Biochemist: A phenylalanine sits on a strand at this site, close to a proline. What protein is this?

Structural biologist: A DUF4115 domain-containing protein from a Planctomycetota bacterium, possibly just one domain of it. The binder is an antibody Fv. Every structure and binding verdict here comes from prediction, not measurement.

Biochemist: The target sequence is: MTPSLDPPIRAPSTVMEGGTLVVETAAGVKEVTIAIPGGGTRRVRVSNGRAEFLLPPGVRGGTPIFVGDGTKPVPFTTTVMVVGSP

The starting Fv is: VH: QVQLVQSGAEVKKPGASVKVSCKASGYISDKDFIVWVRQAPGQGLEWMGDLFLGSGITFYSENFKGRVTMTRDTSTSTVYMELSSLRSEDTAVYYCARREQLRTYLEHWGQGTLVTVSS VL: DIQMTQSPSSLSASVGDRVTITCQASQDIDDFISWYQQKPGKAPKLLIYYGKYLQDGVPSRFSGSGSGQDYTLTISSLQPEDFATYYCLQSRSYSRTFGQGTKLEIK

Here is the predicted structure of the unmutated complex.
């Protein structure tokens, strides 16, 4: 049985404007940090290995969202690009 | 090793526009931002806006929305800030700074560009 | 917008003194605060990020503390090169705001 080697967080590479970003987390991660240029920085609590975040209005396609595992001073970070509706 | 070099001082009349350049050298990522901050004589620092190097998307302070435009030229690693409809109170030193990805603090700063708006 | 009230606006102190500078945010900023030193004619220099983490190359006499709405920059033993103006910056919101600054003069 190969153990699941998980990074602290996983997120999709993209999210649609107005969509919900779902971040999956390893055990022990209690919150994630979400930095939205133009939308501020916030902490989102993890429930059942997931953090869900509805993008606020005005987060346009081409915006990078940075998601961190909340560790300081150097968190594990992944990037989600916002894409516009077709 | 990151260096931000800004264009030289400018003197403008009220109602004109000014375009300040900020050329980055050294290790700069398309995941970084260039941030513009100004400082009027004898006063504090004021955030103007951010430009994301990867896509060129911009985020402006409401105090400058409608008068500020930030653009990039990826071939020369240069970002531009243009401020229009200048007034005497726009006299300030204009700084560019680099902001890395998730980091929300301003790690590297350009030398500043004095813009004087004479009535 | 989140207002940052920085105090004092100026102070004079002697070499070796312990100096504290405070910033109060109009709402909880969750440690999204950074501190800058600016000398006349120079760009600001980052000292402290995320409330308490010392930037590389900054002397250990500088420290940051606080939480919620109330944050402090401390210089434990003032040196002649610490003459400068100090600014806090909140980055909890998109509309970043600086404190109005503290001018530190060395006697």
């Amino acid at each position: 049985m190969t153990p699941s080697l998980d990074p602290p967080i996983r997120a999709p590479s993209t999210v649609m404007e107005g969509g919900t970003l779902v971040v999956e987390t390893a055990a022990g991660v209690k919150e994630v940090t979400i930095a939205i240029p133009g939308g501020g920085t916030r902490r989102v609590r993890v429930s059942n290995g997931r953090a869900e975040f509805l993008l606020p209005p005005g987060v346009r396609g081409g915006t990078p969202i940075f998601v961190g595992d909340g560790t300081k001073p150097v968190p594990f970070t992944t990037t989600v690009m916002v894409v516009g509706s077709p | 090793q990151v260096q931000l070099v800004q264009s030289g001082a400018e003197v403008k009349k009220p109602g004109a526009s000014v375009k300040v350049s900020c050329k980055a050298s050294g290790y700069i990522s398309d995941k970084d931002f260039i941030v513009w901050v100004r400082q009027a004589p004898g006063q504090g620092l004021e955030w103007m806006g951010d430009l994301f190097l990867g896509s060129g998307i911009t985020f402006y302070s409401e105090n400058f929305k409608g008068r500020v435009t930030m653009t990039r030229d990826t071939s020369t690693s240069t970002v531009y800030m243009e401020l229009s409809s200048l007034r005497s109170e726009d006299t300030a030193v204009y700084y560019c700074a680099r902001r890395e990805q998730l980091r929300t603090y301003l790690e590297h700063w350009g030398q500043g560009t004095l813009v004087t708006v004479s009535s | 917008d989140i207002q940052m009230t920085q105090s004092p606006s100026s102070l004079s102190a002697s070499v070796g003194d312990r100096v504290t500078i405070t910033c109060q945010a109009s709402q909880d900023i969750d440690d999204f605060i950074s501190w800058y030193q600016q000398k006349p004619g120079k760009a600001p220099k980052l000292l402290i990020y995320y409330g308490k983490y010392l930037q590389d190359g900054v002397p250990s006499r500088f420290s940051g503390s606080g939480s919620g709405q109330d944050y402090t920059l401390t210089i434990s033993s003032l040196q002649p090169e610490d003459f400068a103006t100090y600014y806090c910056l909140q980055s909890r919101s998109y509309s970043r705001t600086f404190g109005q600054g503290t001018k530190l003069e060395i006697k």

Numbering runs sequentially along each chain. Binder residues carry VH or VL, and all others are the target's.

We begin with VH L102I and VL S93D. VH Leu102, in CDR-H3, rests against Ala35, Phe66 and Thr77, while VL Ser93, in CDR-L3, grazes Gly40. Is this variant a weaker or stronger partner?

Structural biologist: Stronger, the prediction suggests, so both edits enter the running best. VH Ile102 keeps the same neighbours, and VL Asp93 makes no lasting contact. Isoleucine may fit this largely nonpolar patch better, but neither edit can be credited alone.

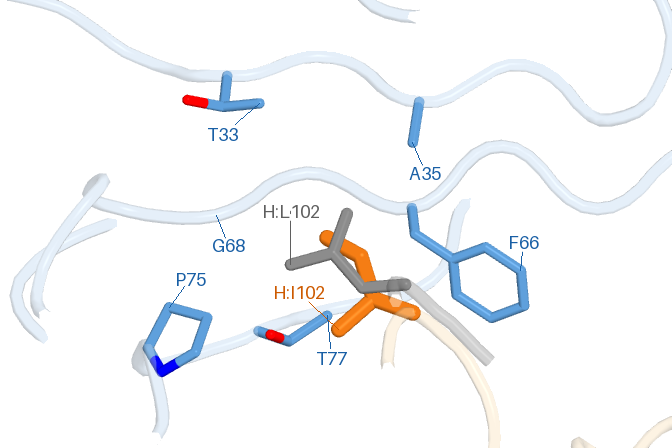
VH L102I near Ala35, Phe66 and Thr77, with the old side chain gray, the new one orange and target residues blue. These views use one predicted model apiece and draw its polar contacts as dashes; the discussion ignores those that don't recur across predictions.

Biochemist: VH Lys31, in CDR-H1, brushes Phe66 and Thr79, and VH Phe52, in CDR-H2, lies against Pro64 and Met81. Weaker or stronger with VH K31D and VH F52Y?

Structural biologist: Much weaker, as modelled, with no reliable placement on the target. The charge reversal or the hydroxyl added beside nonpolar residues could be responsible.

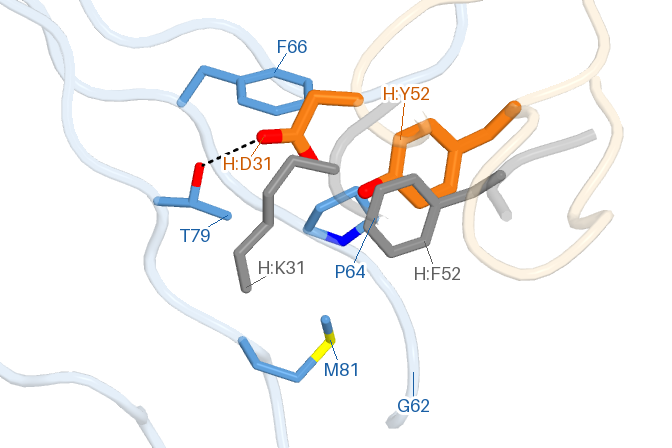
VH F52Y and VH K31D with Pro64, Phe66, Thr79 and Met81.

Biochemist: VH Phe33, in CDR-H1, contacts Pro37 and Phe66, while VL Phe32, in CDR-L1, has no steady partner now. Do VH F33L and VL F32Y leave binding intact?

Structural biologist: No, they badly impair predicted binding, and the complex becomes uncertain. I suspect the loss of a flat ring against proline and phenylalanine, though the tyrosine may contribute.

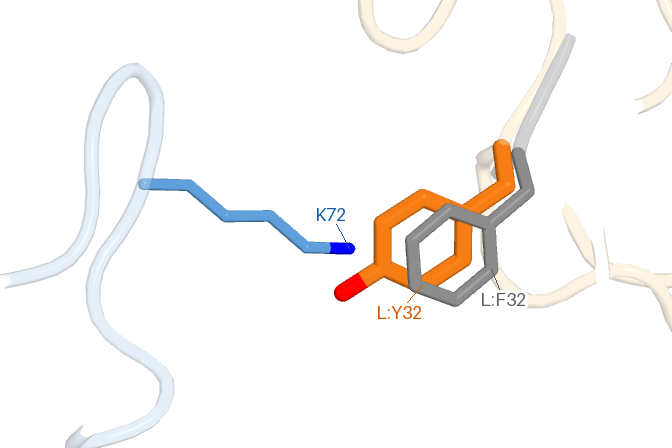
VL F32Y near Lys72, with the variant laid onto the earlier design's pose.

Biochemist: VL Arg92, in CDR-L3, only skims Gly40 and Thr41. Does VL R92T make this a better binder?

Structural biologist: Yes, it is predicted to, and it joins the running best. VL Thr92 forms a backbone-to-backbone hydrogen bond with Thr41. VL Asp93 gains contact with Ile36 and Pro37 and a backbone bond to Gly38, which VL Tyr94 lets go. The short, branched side chain probably helps the loop settle against the target's backbone.

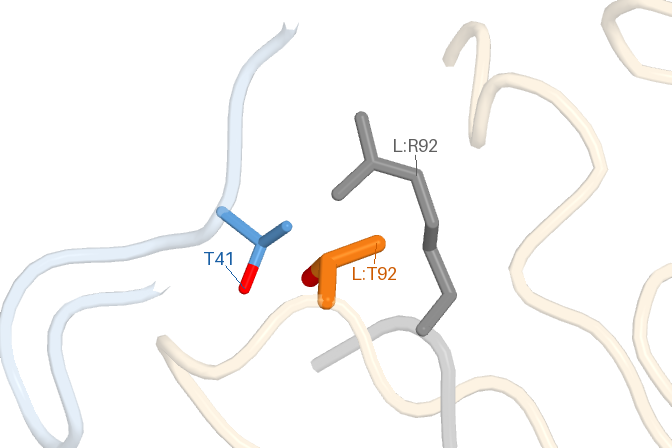
VL R92T beside Thr41.

Biochemist: VH Ser55, in CDR-H2, nestles against Gly62 and hydrogen-bonds to its backbone. VH Ile102 meets Ala35, Phe66 and Thr77. What is your best estimate for VH S55H with VH I102L?

Structural biologist: By this estimate, they weaken binding greatly, leaving no dependable pose. The starting design accommodates leucine, so the likelier cause is histidine crowding a spot where serine approaches the backbone closely.

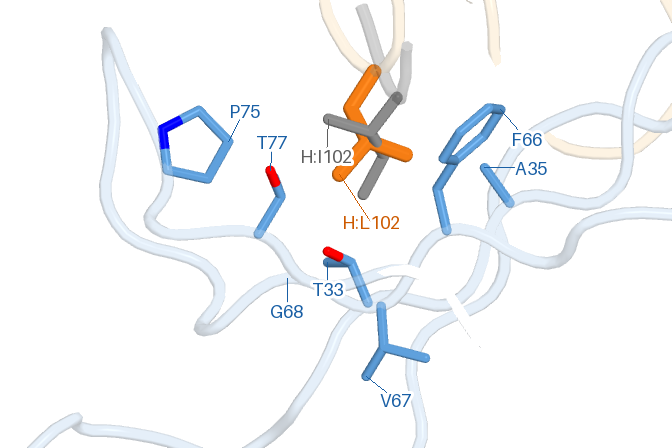
VH I102L with Ala35, Phe66 and Thr77.

Biochemist: VH Gln101, in CDR-H3, leans on Phe66, and VL Thr92 has its backbone bond to Thr41. Is the VH Q101P, VL T92L variant a weaker or stronger partner?

Structural biologist: Far weaker, it appears from the model. VH Pro101 still touches Phe66, but VL Leu92 loses the bond. VH Ile102 leaves Ala35, and VL Asp93 leaves Ile36 and Pro37. Both loops seem disturbed.

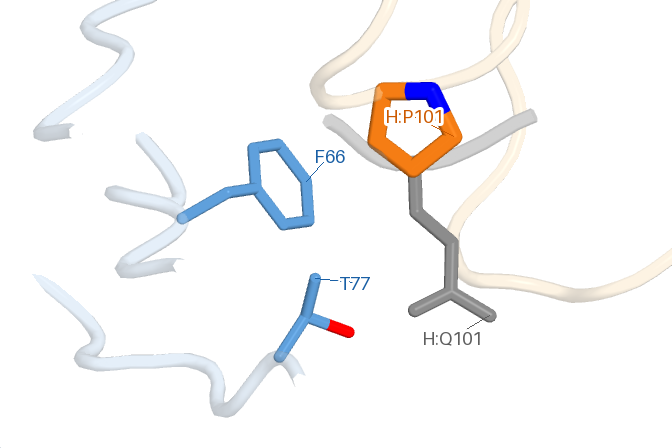
VH Q101P with Phe66 and Thr77.

Biochemist: VL Tyr50, in CDR-L2, has no consistent contact. VL Asp93 touches Ile36, Pro37 and Gly40 and hydrogen-bonds with Gly38, Gly40 and Thr41. Weaker or stronger with VL Y50K and VL D93G?

Structural biologist: Much weaker, by prediction. VL Lys50 brings a positive charge near Lys72, VL Gly93 merely grazes Gly40, and VL Tyr94 loses Gly39 and Gly40. Repulsion and a looser CDR-L3 are both plausible causes.

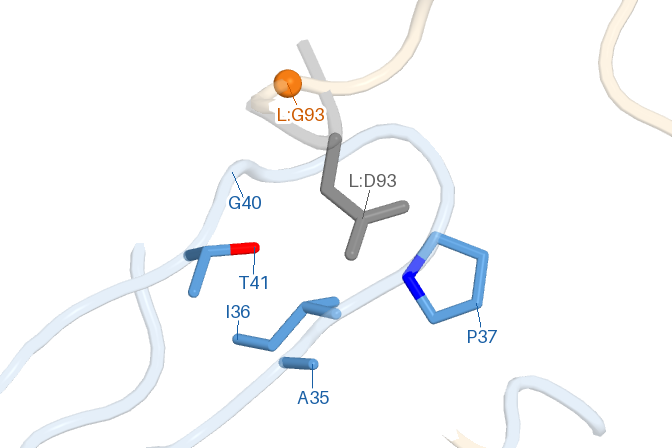
VL D93G with Ile36, Pro37, Gly40 and Thr41.

Biochemist: VH Ile57, in CDR-H2, lies against Arg60, Gly62 and Thr63. Does VH I57L leave binding intact?

Structural biologist: No, computed binding falls sharply, and the Fv cannot be placed with confidence. Leucine is as large and hydrophobic as isoleucine but branches farther from the backbone, so exact shape probably matters here.

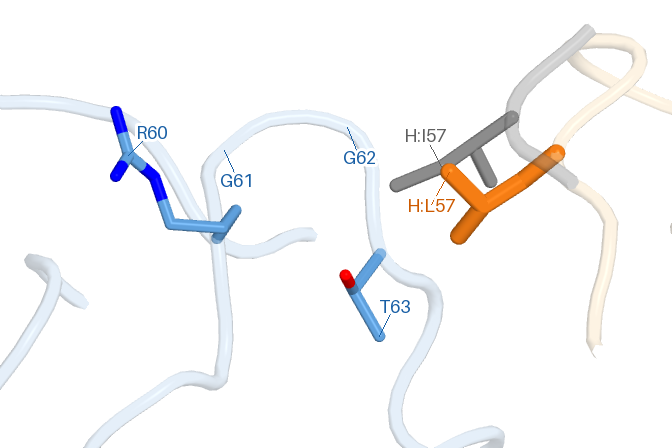
VH I57L with Arg60, Gly62 and Thr63.

Biochemist: VH Ser55 touches and bonds to Gly62, and VL Thr92 bonds to Thr41. Do VH S55T and VL T92Y make a better binder?

Structural biologist: No, a far worse one in the model. Both hydrogen bonds survive, but VH Thr55 no longer sits snugly on Gly62. VL Tyr92 touches and bonds to Arg42, VH Ile102 gains Val67, and VL Phe32 gains Arg43. Meanwhile VL Asp93 loses Ile36, Pro37 and its bond to Gly38, which may outweigh those gains.

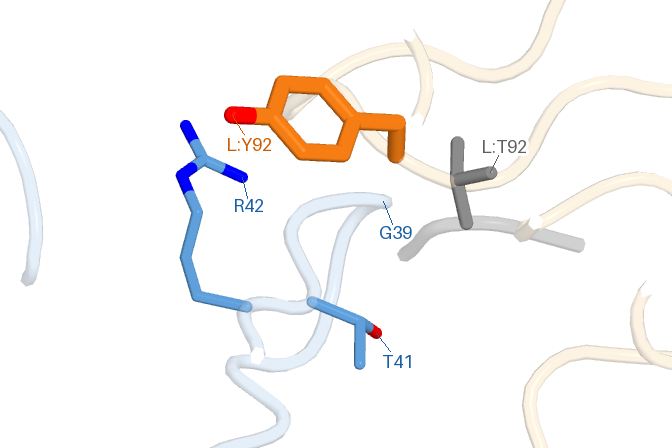
VL T92Y with Gly39, Thr41 and Arg42.

Biochemist: VH Thr58, in CDR-H2, bonds through its backbone to Arg60, as VL Thr92 does to Thr41. Would you estimate that VH T58Q with VL T92Y strengthens, weakens or preserves binding?

Structural biologist: Weakens it greatly, by this estimate. Both bonds persist, VL Tyr92 touches Arg42, and VL Tyr94 regains Gly38. VL Asp93 suffers the same losses as before, suggesting that a bulky neighbour displaces it, although the tyrosine never appears alone.

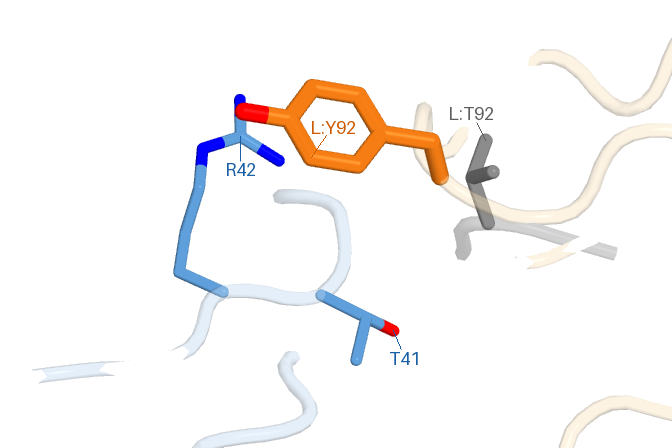
VL T92Y with Thr41 and Arg42.

Biochemist: Take VH Q101P alone, replacing the glutamine against Phe66. A weaker or stronger partner?

Structural biologist: Much weaker, the prediction indicates, so this edit suffices. The proline keeps Phe66, and contacts appear elsewhere, including a salt bridge from VL Asp31 to Arg43. But VH Ile102 loses Ala35, VH Lys31 loses Thr79, and VL Asp93 loses Pro37. Proline restricts the backbone and may reshape CDR-H3.

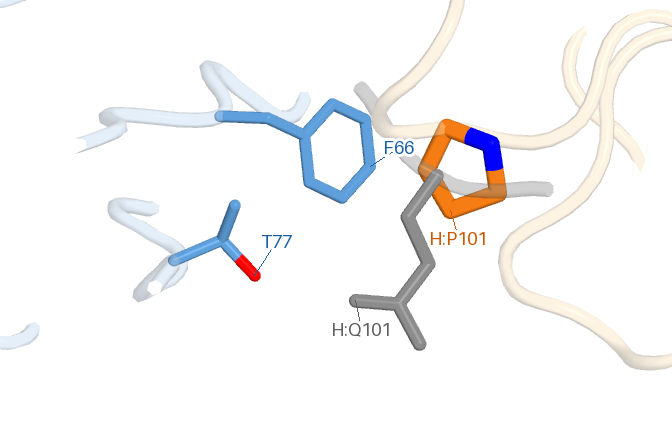
VH Q101P beside Phe66 and Thr77.

Biochemist: VH Phe52 covers Pro64 and Met81, and VH Ile102 meets Ala35, Phe66 and Thr77. Weaker or stronger with VH F52Y and VH I102L?

Structural biologist: Far weaker, as computed, with no trustworthy arrangement. The tyrosine has now featured in both this loss and an earlier one, making it the main suspect.

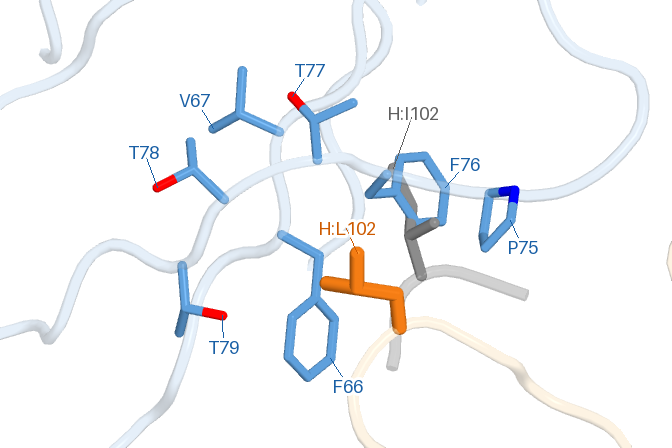
VH I102L with Phe66, Phe76, Thr77 and Thr78.

Biochemist: VH Ile57 rests on Arg60, Gly62 and Thr63, and VL Thr92 bonds to Thr41. Do VH I57R and VL T92S leave binding intact?

Structural biologist: No, predicted binding is severely impaired and the pose unresolved. Arginine gives up isoleucine's compact shape and could repel Arg60. The serine's share is unknown.

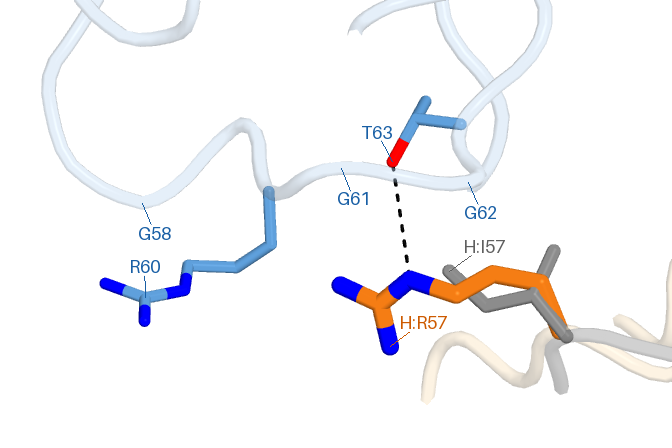
VH I57R with Arg60, Gly62 and Thr63.

Biochemist: VH Phe33 now touches Pro37, Pro64 and Phe66, and VH Phe59, in CDR-H2, touches Pro37 and Gly38. Do VH F33M and VH F59M make a better binder?

Structural biologist: No, a much worse one by prediction, without a convincing pose. Flexible methionines remain hydrophobic but probably cannot replace flat rings around Pro37. Either edit could dominate.

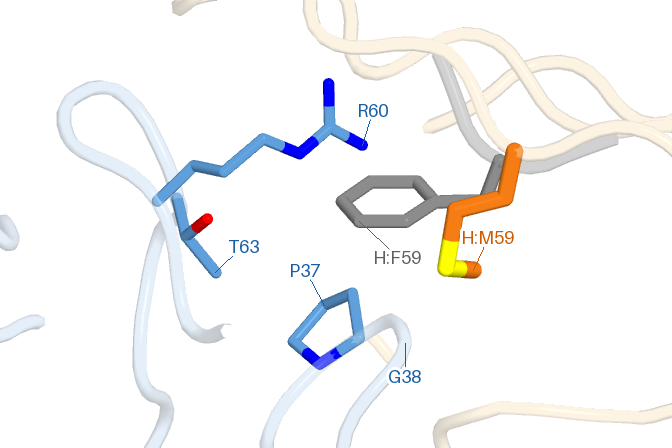
VH F59M near Pro37 and Gly38, with the variant laid onto the earlier design's pose.

Biochemist: What is your best estimate for VH F52Y alone, at the ring touching Pro64 and Met81?

Structural biologist: It weakens binding greatly, by this estimate. VH Tyr52 keeps Pro64 but loses Met81, and VL Asp93 loses its backbone bond to Gly40. The hydroxyl seems ill suited to this nonpolar spot, which could explain the paired variants too.

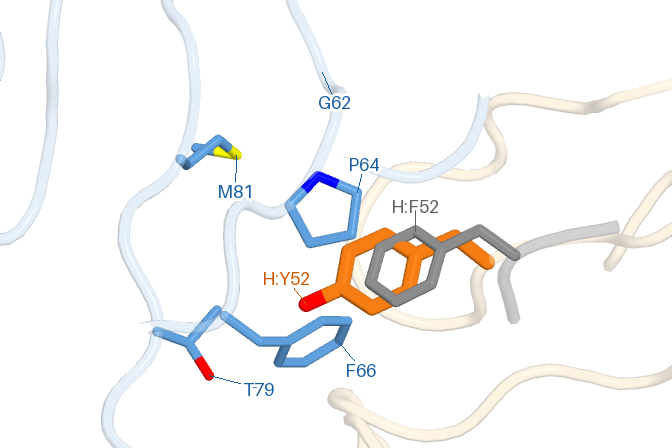
VH F52Y with Pro64 and Met81.

Biochemist: VH Ile102 contacts Ala35, Phe66 and Thr77, and VL Asp93 holds Ile36, Pro37, Gly38, Gly40 and Thr41. Is the VH I102M, VL D93Q variant a weaker or stronger partner?

Structural biologist: Far stronger, it appears from the model, and it becomes the running best. The pose shifts. VH Met102 lies along Phe66, Phe76, Thr77 and Thr78, while VL Gln93 meets Ala35, Phe66 and Phe76. VL Asp30 gains a salt bridge and a backbone bond to Lys72, which VL Phe32 also touches. VH Lys31 gives up Thr79, VH Phe33 gives up Pro37, and VH Phe59 gives up Gly38. The longer side chains may cover the target's phenylalanines better, but their contributions cannot be separated.

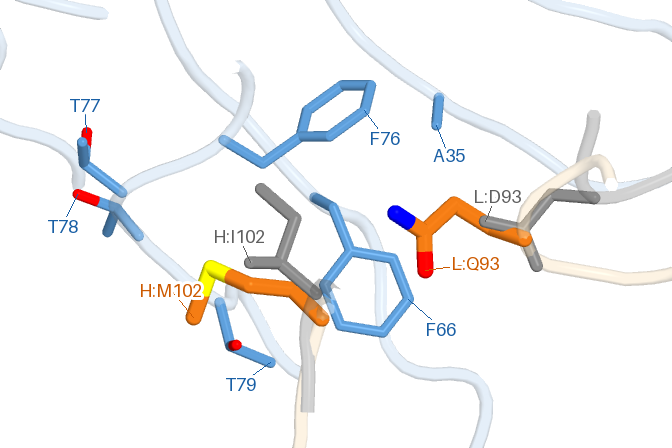
VL D93Q and VH I102M with Ala35, Phe66, Phe76 and Thr77, the old binder laid onto the new pose.

Biochemist: Which design is best overall?

Structural biologist: That one, carrying VH L102M, VL R92T and VL S93Q relative to the start. Its predicted binding is far better and its modelled interface is confident.

Its sequence is: VH: QVQLVQSGAEVKKPGASVKVSCKASGYISDKDFIVWVRQAPGQGLEWMGDLFLGSGITFYSENFKGRVTMTRDTSTSTVYMELSSLRSEDTAVYYCARREQMRTYLEHWGQGTLVTVSS VL: DIQMTQSPSSLSASVGDRVTITCQASQDIDDFISWYQQKPGKAPKLLIYYGKYLQDGVPSRFSGSGSGQDYTLTISSLQPEDFATYYCLQSTQYSRTFGQGTKLEIK

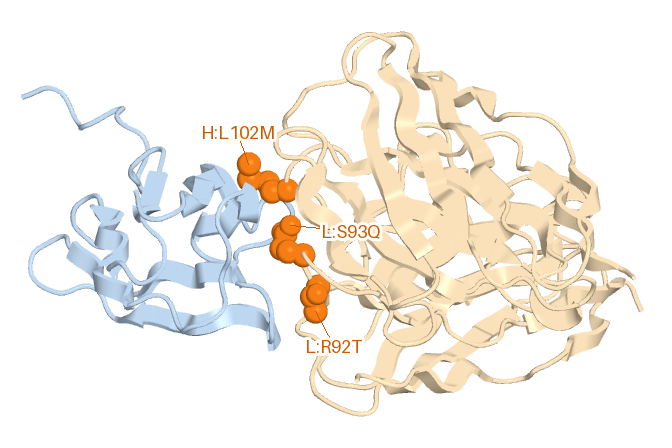
The whole final complex, target pale blue and binder pale orange, with side chains that differ from the start as orange spheres.

Biochemist: So what does this target want from a binder?

Structural biologist: The predictions favor covering Phe66 and Phe76 with long, uncharged side chains, VH Met102 and VL Gln93 together. Around them they favor aromatic rings: VH Phe33 on Pro64 and Phe66, VH Phe52 on Pro64 and Met81, and VH Phe59 and VL Tyr94 on Pro37. Near Gly62 they favor small, hydrogen-bonding VH Ser55 and branched VH Ile57. At the basic edge, VL Asp30 pairs with Arg43 and Lys72, while VL Phe32, VL Tyr50 and VL Tyr53 flank Lys72. Threonine is preferred at VL 92, although that gain comes before the pose shifts.

Judging from the earlier pose, they disfavor tyrosine at VH 52, leucine at VH 57 and proline at VH 101, each costly alone. Less certainly, since the edits come in pairs, they argue against bulk at VH 55 or VL 92, removing the rings at VH 33 or VH 59, and positive charge near Arg60 or Lys72.